# Fitting a nanobody to a strand edge and helix on TonB

This site asks a binder to handle two kinds of chemistry at once. An exposed strand offers backbone hydrogen bonds among charged and polar side chains, while the neighbouring helix adds nonpolar surface. The target is TonB from Enterobacterales, and the binder is a 125-residue nanobody. Every structure and binding effect here is calculated, and none is measured.

Target: MKIPLLLIASLLLSACASSPPDAANIPKQIKRVRPSYPYYALSHHIEGYVRFAFDVDAEGKVSEMRILQSEPRGLFEPYVIAAVSQWRYEKHKPVKDLQMTIRFRLQQDADPAKSTMIF

Starting nanobody: QVQLVESGGGLVQAGGSLRLACIASGRTSSISTMAWFRQAPGKEREFVAAINVIGGITYYGESVKGRFTISRDNAKNTVYLQMNRLKPEDTAVYFCAATNRIPLNRDWEKRMKFWGQGTQVTVSS

Computed backbone of the complex, before any changes:
């Protein structure tokens, strides 16, 4: 599982078991729902991203999100919010300010007749 | 830096309907969630409904689910609460609130940053 913490997670990867915060306190993701690609964006070949922070409570649920940046603004956020609201994490490891960027890409590298989403 | 002004309260007979409006002004681009709360005399303030103004995802308190509808008009920075099949127990001061967060659980009140003055709704039997 990737957890896009600010610089904290990357710094802590080198710290081993040192306190704090360390990677051992980051909950594992148990359930991940991918955002749907908005039909309007697919039909108009619009790509983009949403960067956000979120908190995980002691019950392993996402308790709060904060949109940090998005492009285009207003298009992808509803789909990201809908997906993230269904995510589940390991219980009893509450954490605040995890960060993640979800990218919406129409991949055409190997087969230009296909479009795919990349997370 | 955000002001919230409620309107639409009043007196209505049981079974009737009212529509409340909350107009946000000031630095509204930072608002991600708007919500309605209510407080009856002698009771604690209660969550009624919330809407994520970015995605339009809505949430309702159990006592109003199926009777109340929250909606938004982003062009006017306005959130509405359509209240149908009103009961005397819906009598309360209704408050609009807003935050720059996107809460996904039941701790709504603690996450609100801006509050309106409230509008009275009275439902007579």
């Amino acid at each position: 599982m990737k957890i896009p913490l600010l610089l904290i997670a990357s710094l802590l990867l080198s710290a081993c078991a040192s306190s704090p915060p360390d990677a051992a306190n980051i909950p594992k993701q148990i359930k991940r729902v991918r955002p749907s690609y908005p039909y309007y964006a697919l039909s108009h070949h619009i790509e983009g991203y949403v960067r956000f922070a979120f908190d995980v409570d002691a019950e392993g649920k996402v308790s709060e999100m904060r949109i940090l940046q998005s492009e285009p603004r207003g298009l992808f956020e509803p789909y990201v919010i809908a997906a993230v609201s269904q995510w589940r994490y390991e219980k009893h490891k509450p954490v605040k300010d995890l960060q993640m960027t979800i990218r919406f890409r129409l991949q055409q590298d190997a087969d230009p007749a296909k479009s795919t989403m990349i997370f | 830096q955000v002001q919230l002004v409620e309107s639409g309260g009043g007196l209505v007979q049981a079974g009737g309907s009212l529509r409340l409006a909350c107009i946000a002004s000031g630095r509204t681009s930072s608002i991600s969630t708007m919500a309605w709360f209510r407080q009856a005399p002698g009771k604690e303030r209660e969550f009624v409904a919330a809407i994520n103004v970015i995605g339009g995802i809505t949430y309702y308190g159990e006592s109003v689910k199926g009777r109340f509808t929250i909606s938004r008009d982003n062009a006017k920075n306005t959130v509405y609460l359509q209240m149908n099949r009103l009961k005397p127990e819906d009598t309360a001061v209704y408050f609009c609130a807003a935050t720059n967060r996107i809460p996904l659980n039941r701790d709504w009140e603690k996450r609100m940053k801006f509050w309106g003055q409230g509008t009275q709704v009275t439902v007579s039997s």

Numbering is sequential along each chain, with no antibody scheme. The target's strand includes S63, E64, M65 and I67, its helix includes P78, I81, A82 and S85, and D57, K61 and V62 lie in loop regions. Mutations are always in the nanobody, and each round is compared with the template, meaning the best design so far.

## Round 1: I57L

The predicted affinity of the I57L variant comes out ahead of the starting design. In CDR2, isoleucine rests against target I81, whereas leucine only grazes I81 and S85. Meanwhile, binder L104 gains contact with target S63. Moving the side-chain branch away from the backbone may let the loops settle better. I57L enters the template.

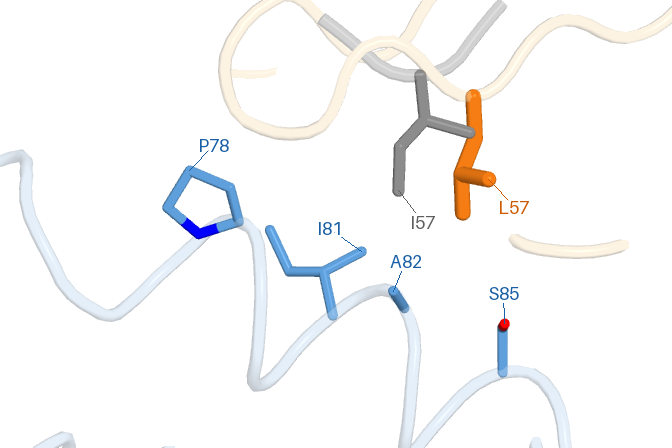
I57L beside target P78, I81, A82 and S85, with the old side chain gray, the new one orange and target residues blue. In every panel, a dashed line is a polar contact in that particular model; the text follows the consensus of the predictions, so the two can differ.

## Round 2: L57I+R101I

L57I+R101I is predicted to yield a looser binder. Position 57 returns to target I81, but binder I54 loses P78 and I81. In CDR3, I101 lies against target E64 and R66 without arginine's salt bridge to E64. Either reversing round 1 or removing the charge could be responsible. The template stays.

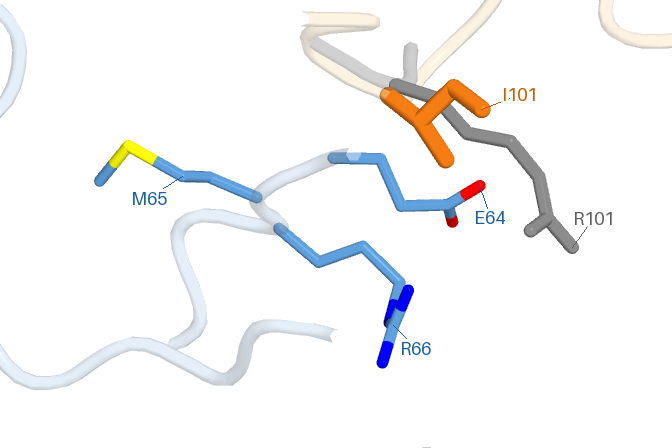
R101I with target E64, M65 and R66.

## Round 3: L104E

Computed for L104E: much weaker binding. This CDR3 leucine sits against target V62, S63, M65 and S85, and its backbone hydrogen-bonds to that of S63. The glutamate variant has no reliable pose, so its contacts are unknown. Burying a carboxylate beside valine and methionine is probably too costly, and L104 is kept.

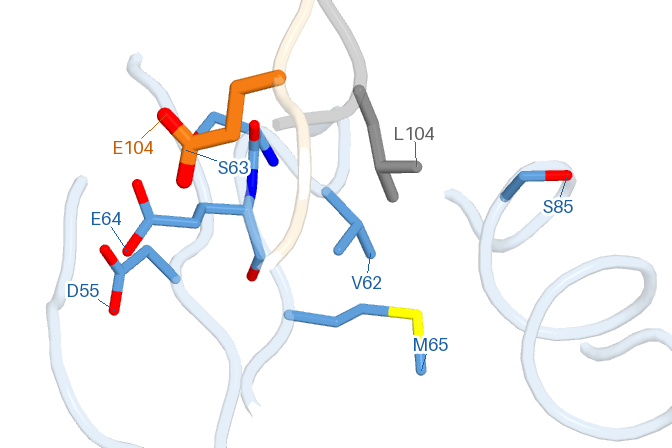
L104E, laid onto the earlier design's pose, with target D55, V62, S63, E64, M65 and S85.

## Round 4: N105H+R111Q

Modelling N105H+R111Q suggests far poorer binding. Both positions are in CDR3. Histidine retains asparagine's hydrogen bond to target D57 but leans on K61 instead of S63. Glutamine hardly reaches target E64, giving up arginine's salt bridge there and its hydrogen bond to the S63 backbone. The lost charge is a plausible cause, though the pair cannot be separated. Neither is adopted.

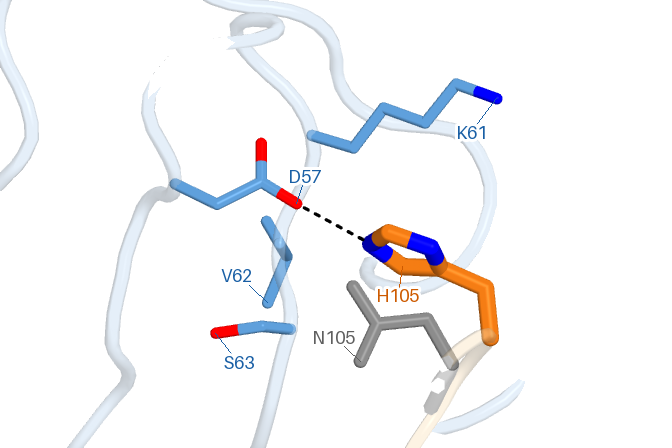
N105H with target D57, K61, V62 and S63.

## Round 5: G55A

The predicted binding verdict for G55A is an improvement. Glycine in CDR2 only skims target P78 and I81, while alanine sits against both. The added methyl probably fills a small nonpolar gap, outweighing looser contact of binder L104 with target S63 and of binder R111 with S63 and E64. G55A joins the template.

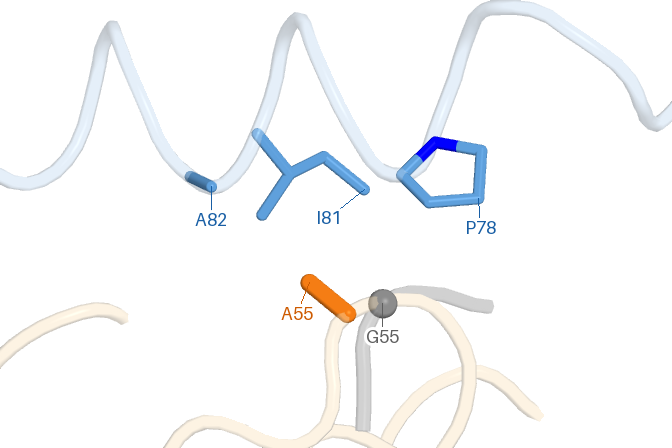
G55A with target P78, I81 and A82.

## Round 6: R101N

R101N leaves the modelled complex about as stable as before. Asparagine replaces the salt bridge to target E64 with a hydrogen bond and contacts both E64 and R66. A neutral polar partner apparently serves as well as a charge here. With no gain, R101 stays.

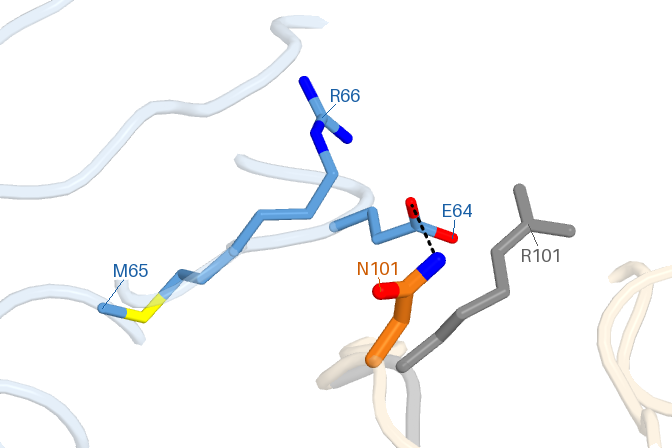
R101N with target E64, M65 and R66.

## Round 7: P103I+R111K

The computed affinity of P103I+R111K comes out ahead of the template. In CDR3, proline brushes target S63 and E64, and isoleucine brushes only S63. Lysine preserves arginine's salt bridge to target E64. These contacts do not explain the gain, and neither mutation can take the credit alone. Both are carried forward.

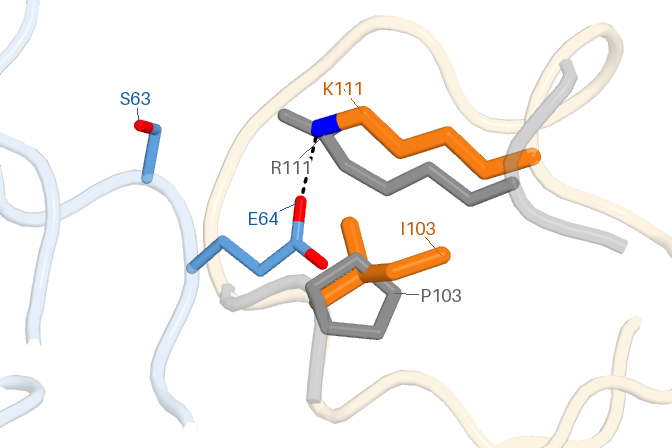
P103I+R111K with target S63 and E64.

## Round 8: A55Y+N105S

A55Y+N105S is expected to yield a much looser binder. Tyrosine keeps target P78 but trades I81 for A82. Serine gives up the hydrogen bond to target D57 and packing against K61 and S63, making a backbone hydrogen bond with S63 instead. The ring may be too large for the space alanine fills, although serine could also contribute. The template is unchanged.

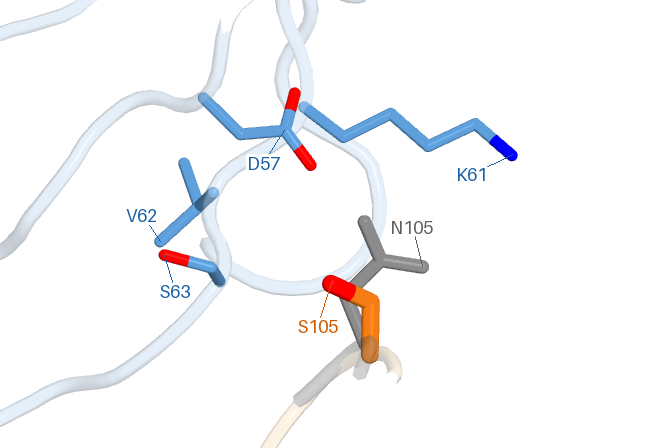
N105S with target D57, K61, V62 and S63.

## Round 9: N105R

Computed for N105R: essentially unaltered binding. Arginine replaces the hydrogen bond to target D57 with salt bridges to D57 and E59, stays against K61 and S63, and adds a backbone hydrogen bond with S63. Repulsion from positively charged K61 and the cost of shedding water may cancel those gains. N105 is retained.

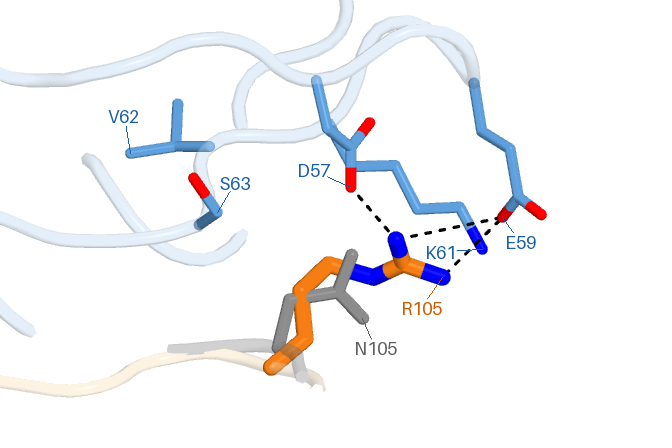
N105R with target D57, E59, K61, V62 and S63.

## Round 10: N105T

Modelling N105T suggests roughly unchanged binding. Threonine loses target D57 and K61, but rests on S63 and pairs with its backbone. The D57 hydrogen bond therefore looks dispensable, which shifts suspicion in round 8 toward the tyrosine without proving it. The template stays.

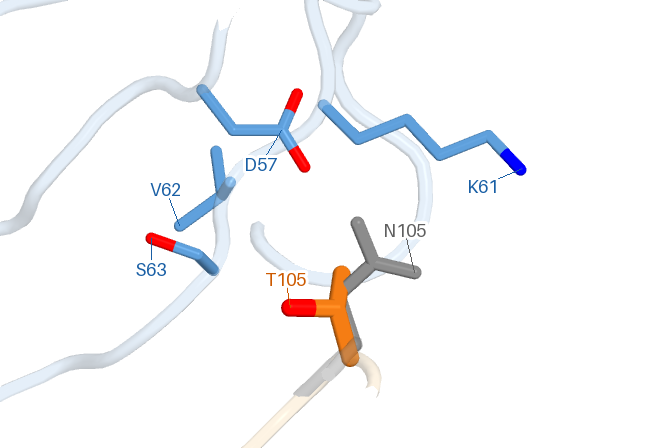
N105T with target D57, K61, V62 and S63.

## Round 11: I102D

The predicted verdict for I102D is sharply worsened binding. This CDR3 isoleucine makes a backbone hydrogen bond with target M65 and nestles against M65, I67 and I81, linking strand and helix. Aspartate loses all of that and lands beside the like-charged target E64. The pose shifts, with binder R101 losing E64 and binder L104 losing V62. A nonpolar anchor seems necessary, and I102 is kept.

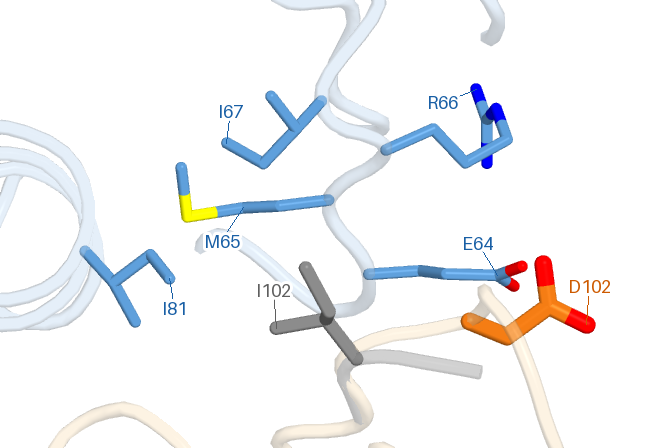
I102D with target E64, M65, R66, I67 and I81.

## Round 12: L57P+I102V

L57P+I102V greatly destabilizes the modelled complex. Leucine lightly touches target I81, A82 and S85, but proline grazes only S85. Valine, one carbon shorter than isoleucine, keeps target M65 and I81 but misses I67. New contacts elsewhere, including a salt bridge from binder R106 to target E59, do not compensate. Lost packing, proline's backbone restriction or both may be responsible. The pair is dropped.

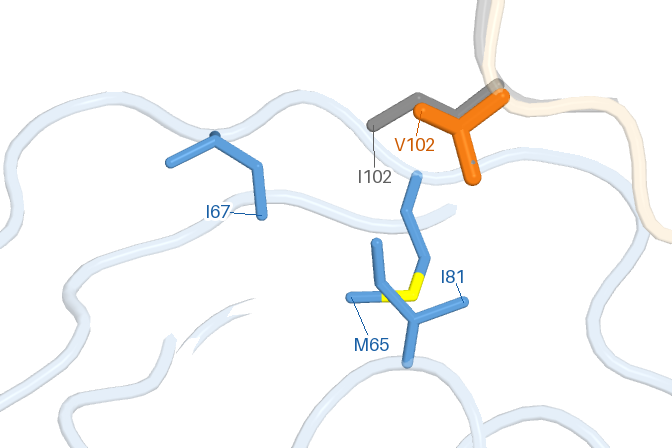
I102V with target M65, I67 and I81.

## Round 13: I102M

The predicted affinity of I102M comes out behind the template. Methionine preserves the backbone hydrogen bond to target M65 and contact with M65 and I81, yet loses I67. Being nonpolar is apparently insufficient, and isoleucine's branched shape seems to matter. I102 remains.

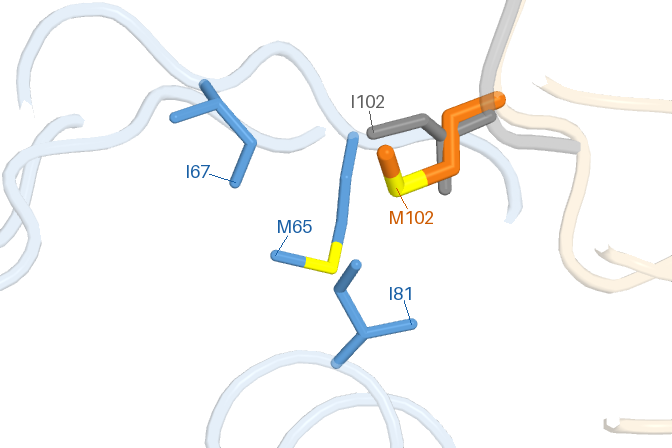
I102M with target M65, I67 and I81.

## Round 14: N52F

N52F is predicted to yield a far looser binder. Asparagine in CDR2 scarcely meets target I81, while phenylalanine presses against it. However, binder I54 loses I81, N105 loses its hydrogen bond to target D57, and R101 approaches the like-charged target R66. Despite new hydrogen bonds to target R73 and S63, the ring probably disturbs a better arrangement. N52 stays.

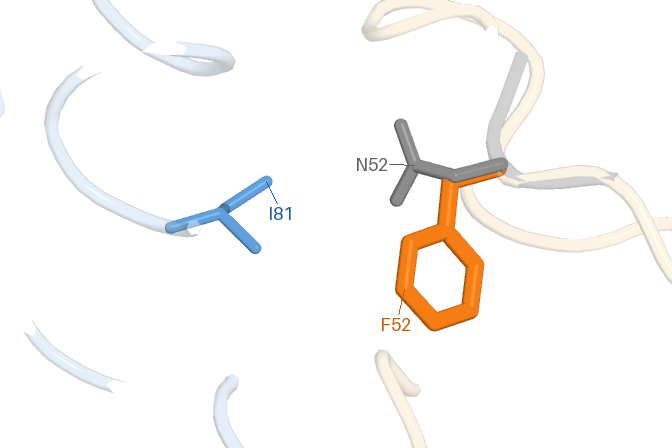
N52F with target I81, the old binder laid onto the new pose.

## Round 15: R101Y+I102L

Computed for R101Y+I102L: much weaker binding. The original residues supply a salt bridge to target E64 and the hold on M65, I67 and I81. No dependable pose emerges for the variant, so the damage cannot be traced to either tyrosine's bulk or leucine's different branching. Neither is kept.

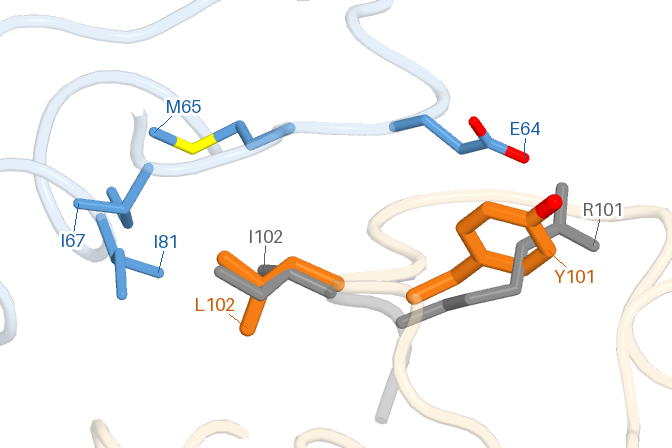
R101Y+I102L with target E64, M65, I67 and I81.

## Round 16: N52Y+I102V

Modelling N52Y+I102V suggests far poorer binding. Tyrosine turns a glancing contact with target I81 into a firm one, but binder I54 loses P78 and I81, and A55 loses I81. Valine again misses target I67, and binder R101 nears target R66. This echoes rounds 12 and 14, so both mutations may contribute. The template is unchanged.

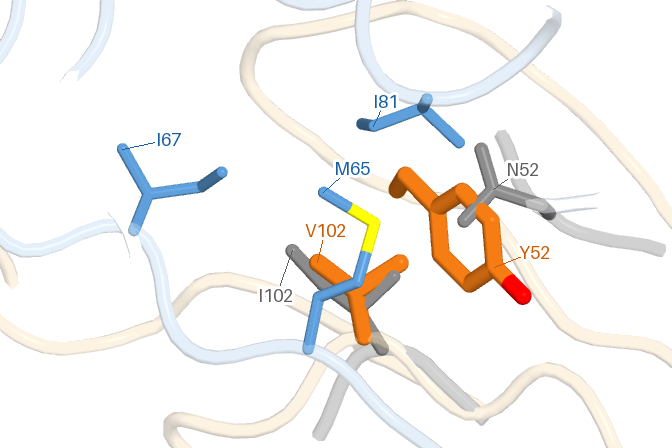
N52Y+I102V with target M65, I67 and I81.

## Round 17: L57V

The predicted binding verdict for L57V is steady. Valine exchanges light contact with target I81, A82 and S85 for closer contact with S85 alone. Binder A55 gains target A82, and N105 gains a backbone hydrogen bond with S63, perhaps balancing the exchange. L57 is retained.

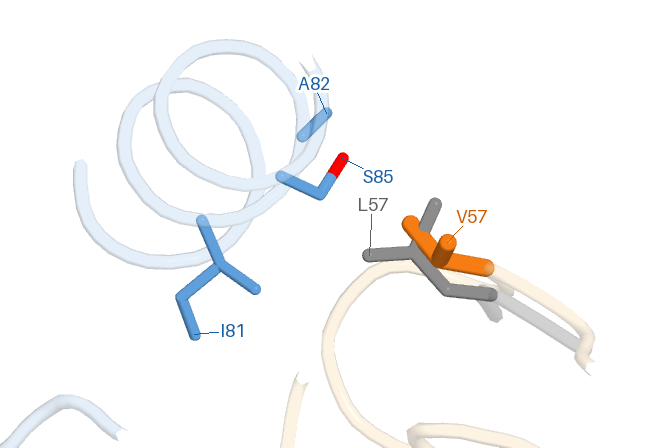
L57V with target I81, A82 and S85.

## The resulting design

The best design is the round 7 template, G55A+I57L+P103I+R111K. It is predicted to bind far better than the start, with a confidently modelled interface.

Final nanobody: QVQLVESGGGLVQAGGSLRLACIASGRTSSISTMAWFRQAPGKEREFVAAINVIAGLTYYGESVKGRFTISRDNAKNTVYLQMNRLKPEDTAVYFCAATNRIILNRDWEKKMKFWGQGTQVTVSS

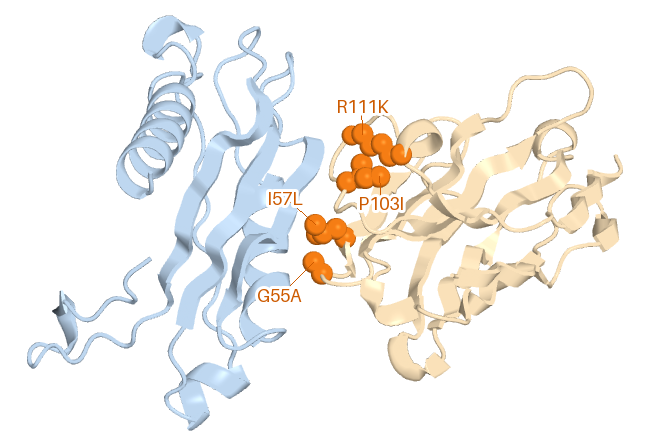
The final complex, with the target pale blue, the binder pale orange and side chains that differ from the start as orange spheres.

## What this target wants

The predictions favor a CDR3 that pairs with the backbone of target S63 and M65 while anchoring two nonpolar side chains. Binder I102 spans target M65, I67 and I81, and no tested replacement matches it. Binder L104 covers target V62, M65 and S85. Avoid acids at either anchor.

On the helix, they favor close packing of binder I54 and A55 against target P78 and I81. Leucine or valine suits binder position 57. Avoid an aromatic ring at 52, and treat one at 55 with suspicion.

Around target E64, they favor arginine or asparagine at binder position 101 and a positive charge at 111. Lysine there helps in combination with I103, but is untested alone. Binder position 105 accepts asparagine, arginine or threonine, and extra salt bridges from it bring no predicted gain.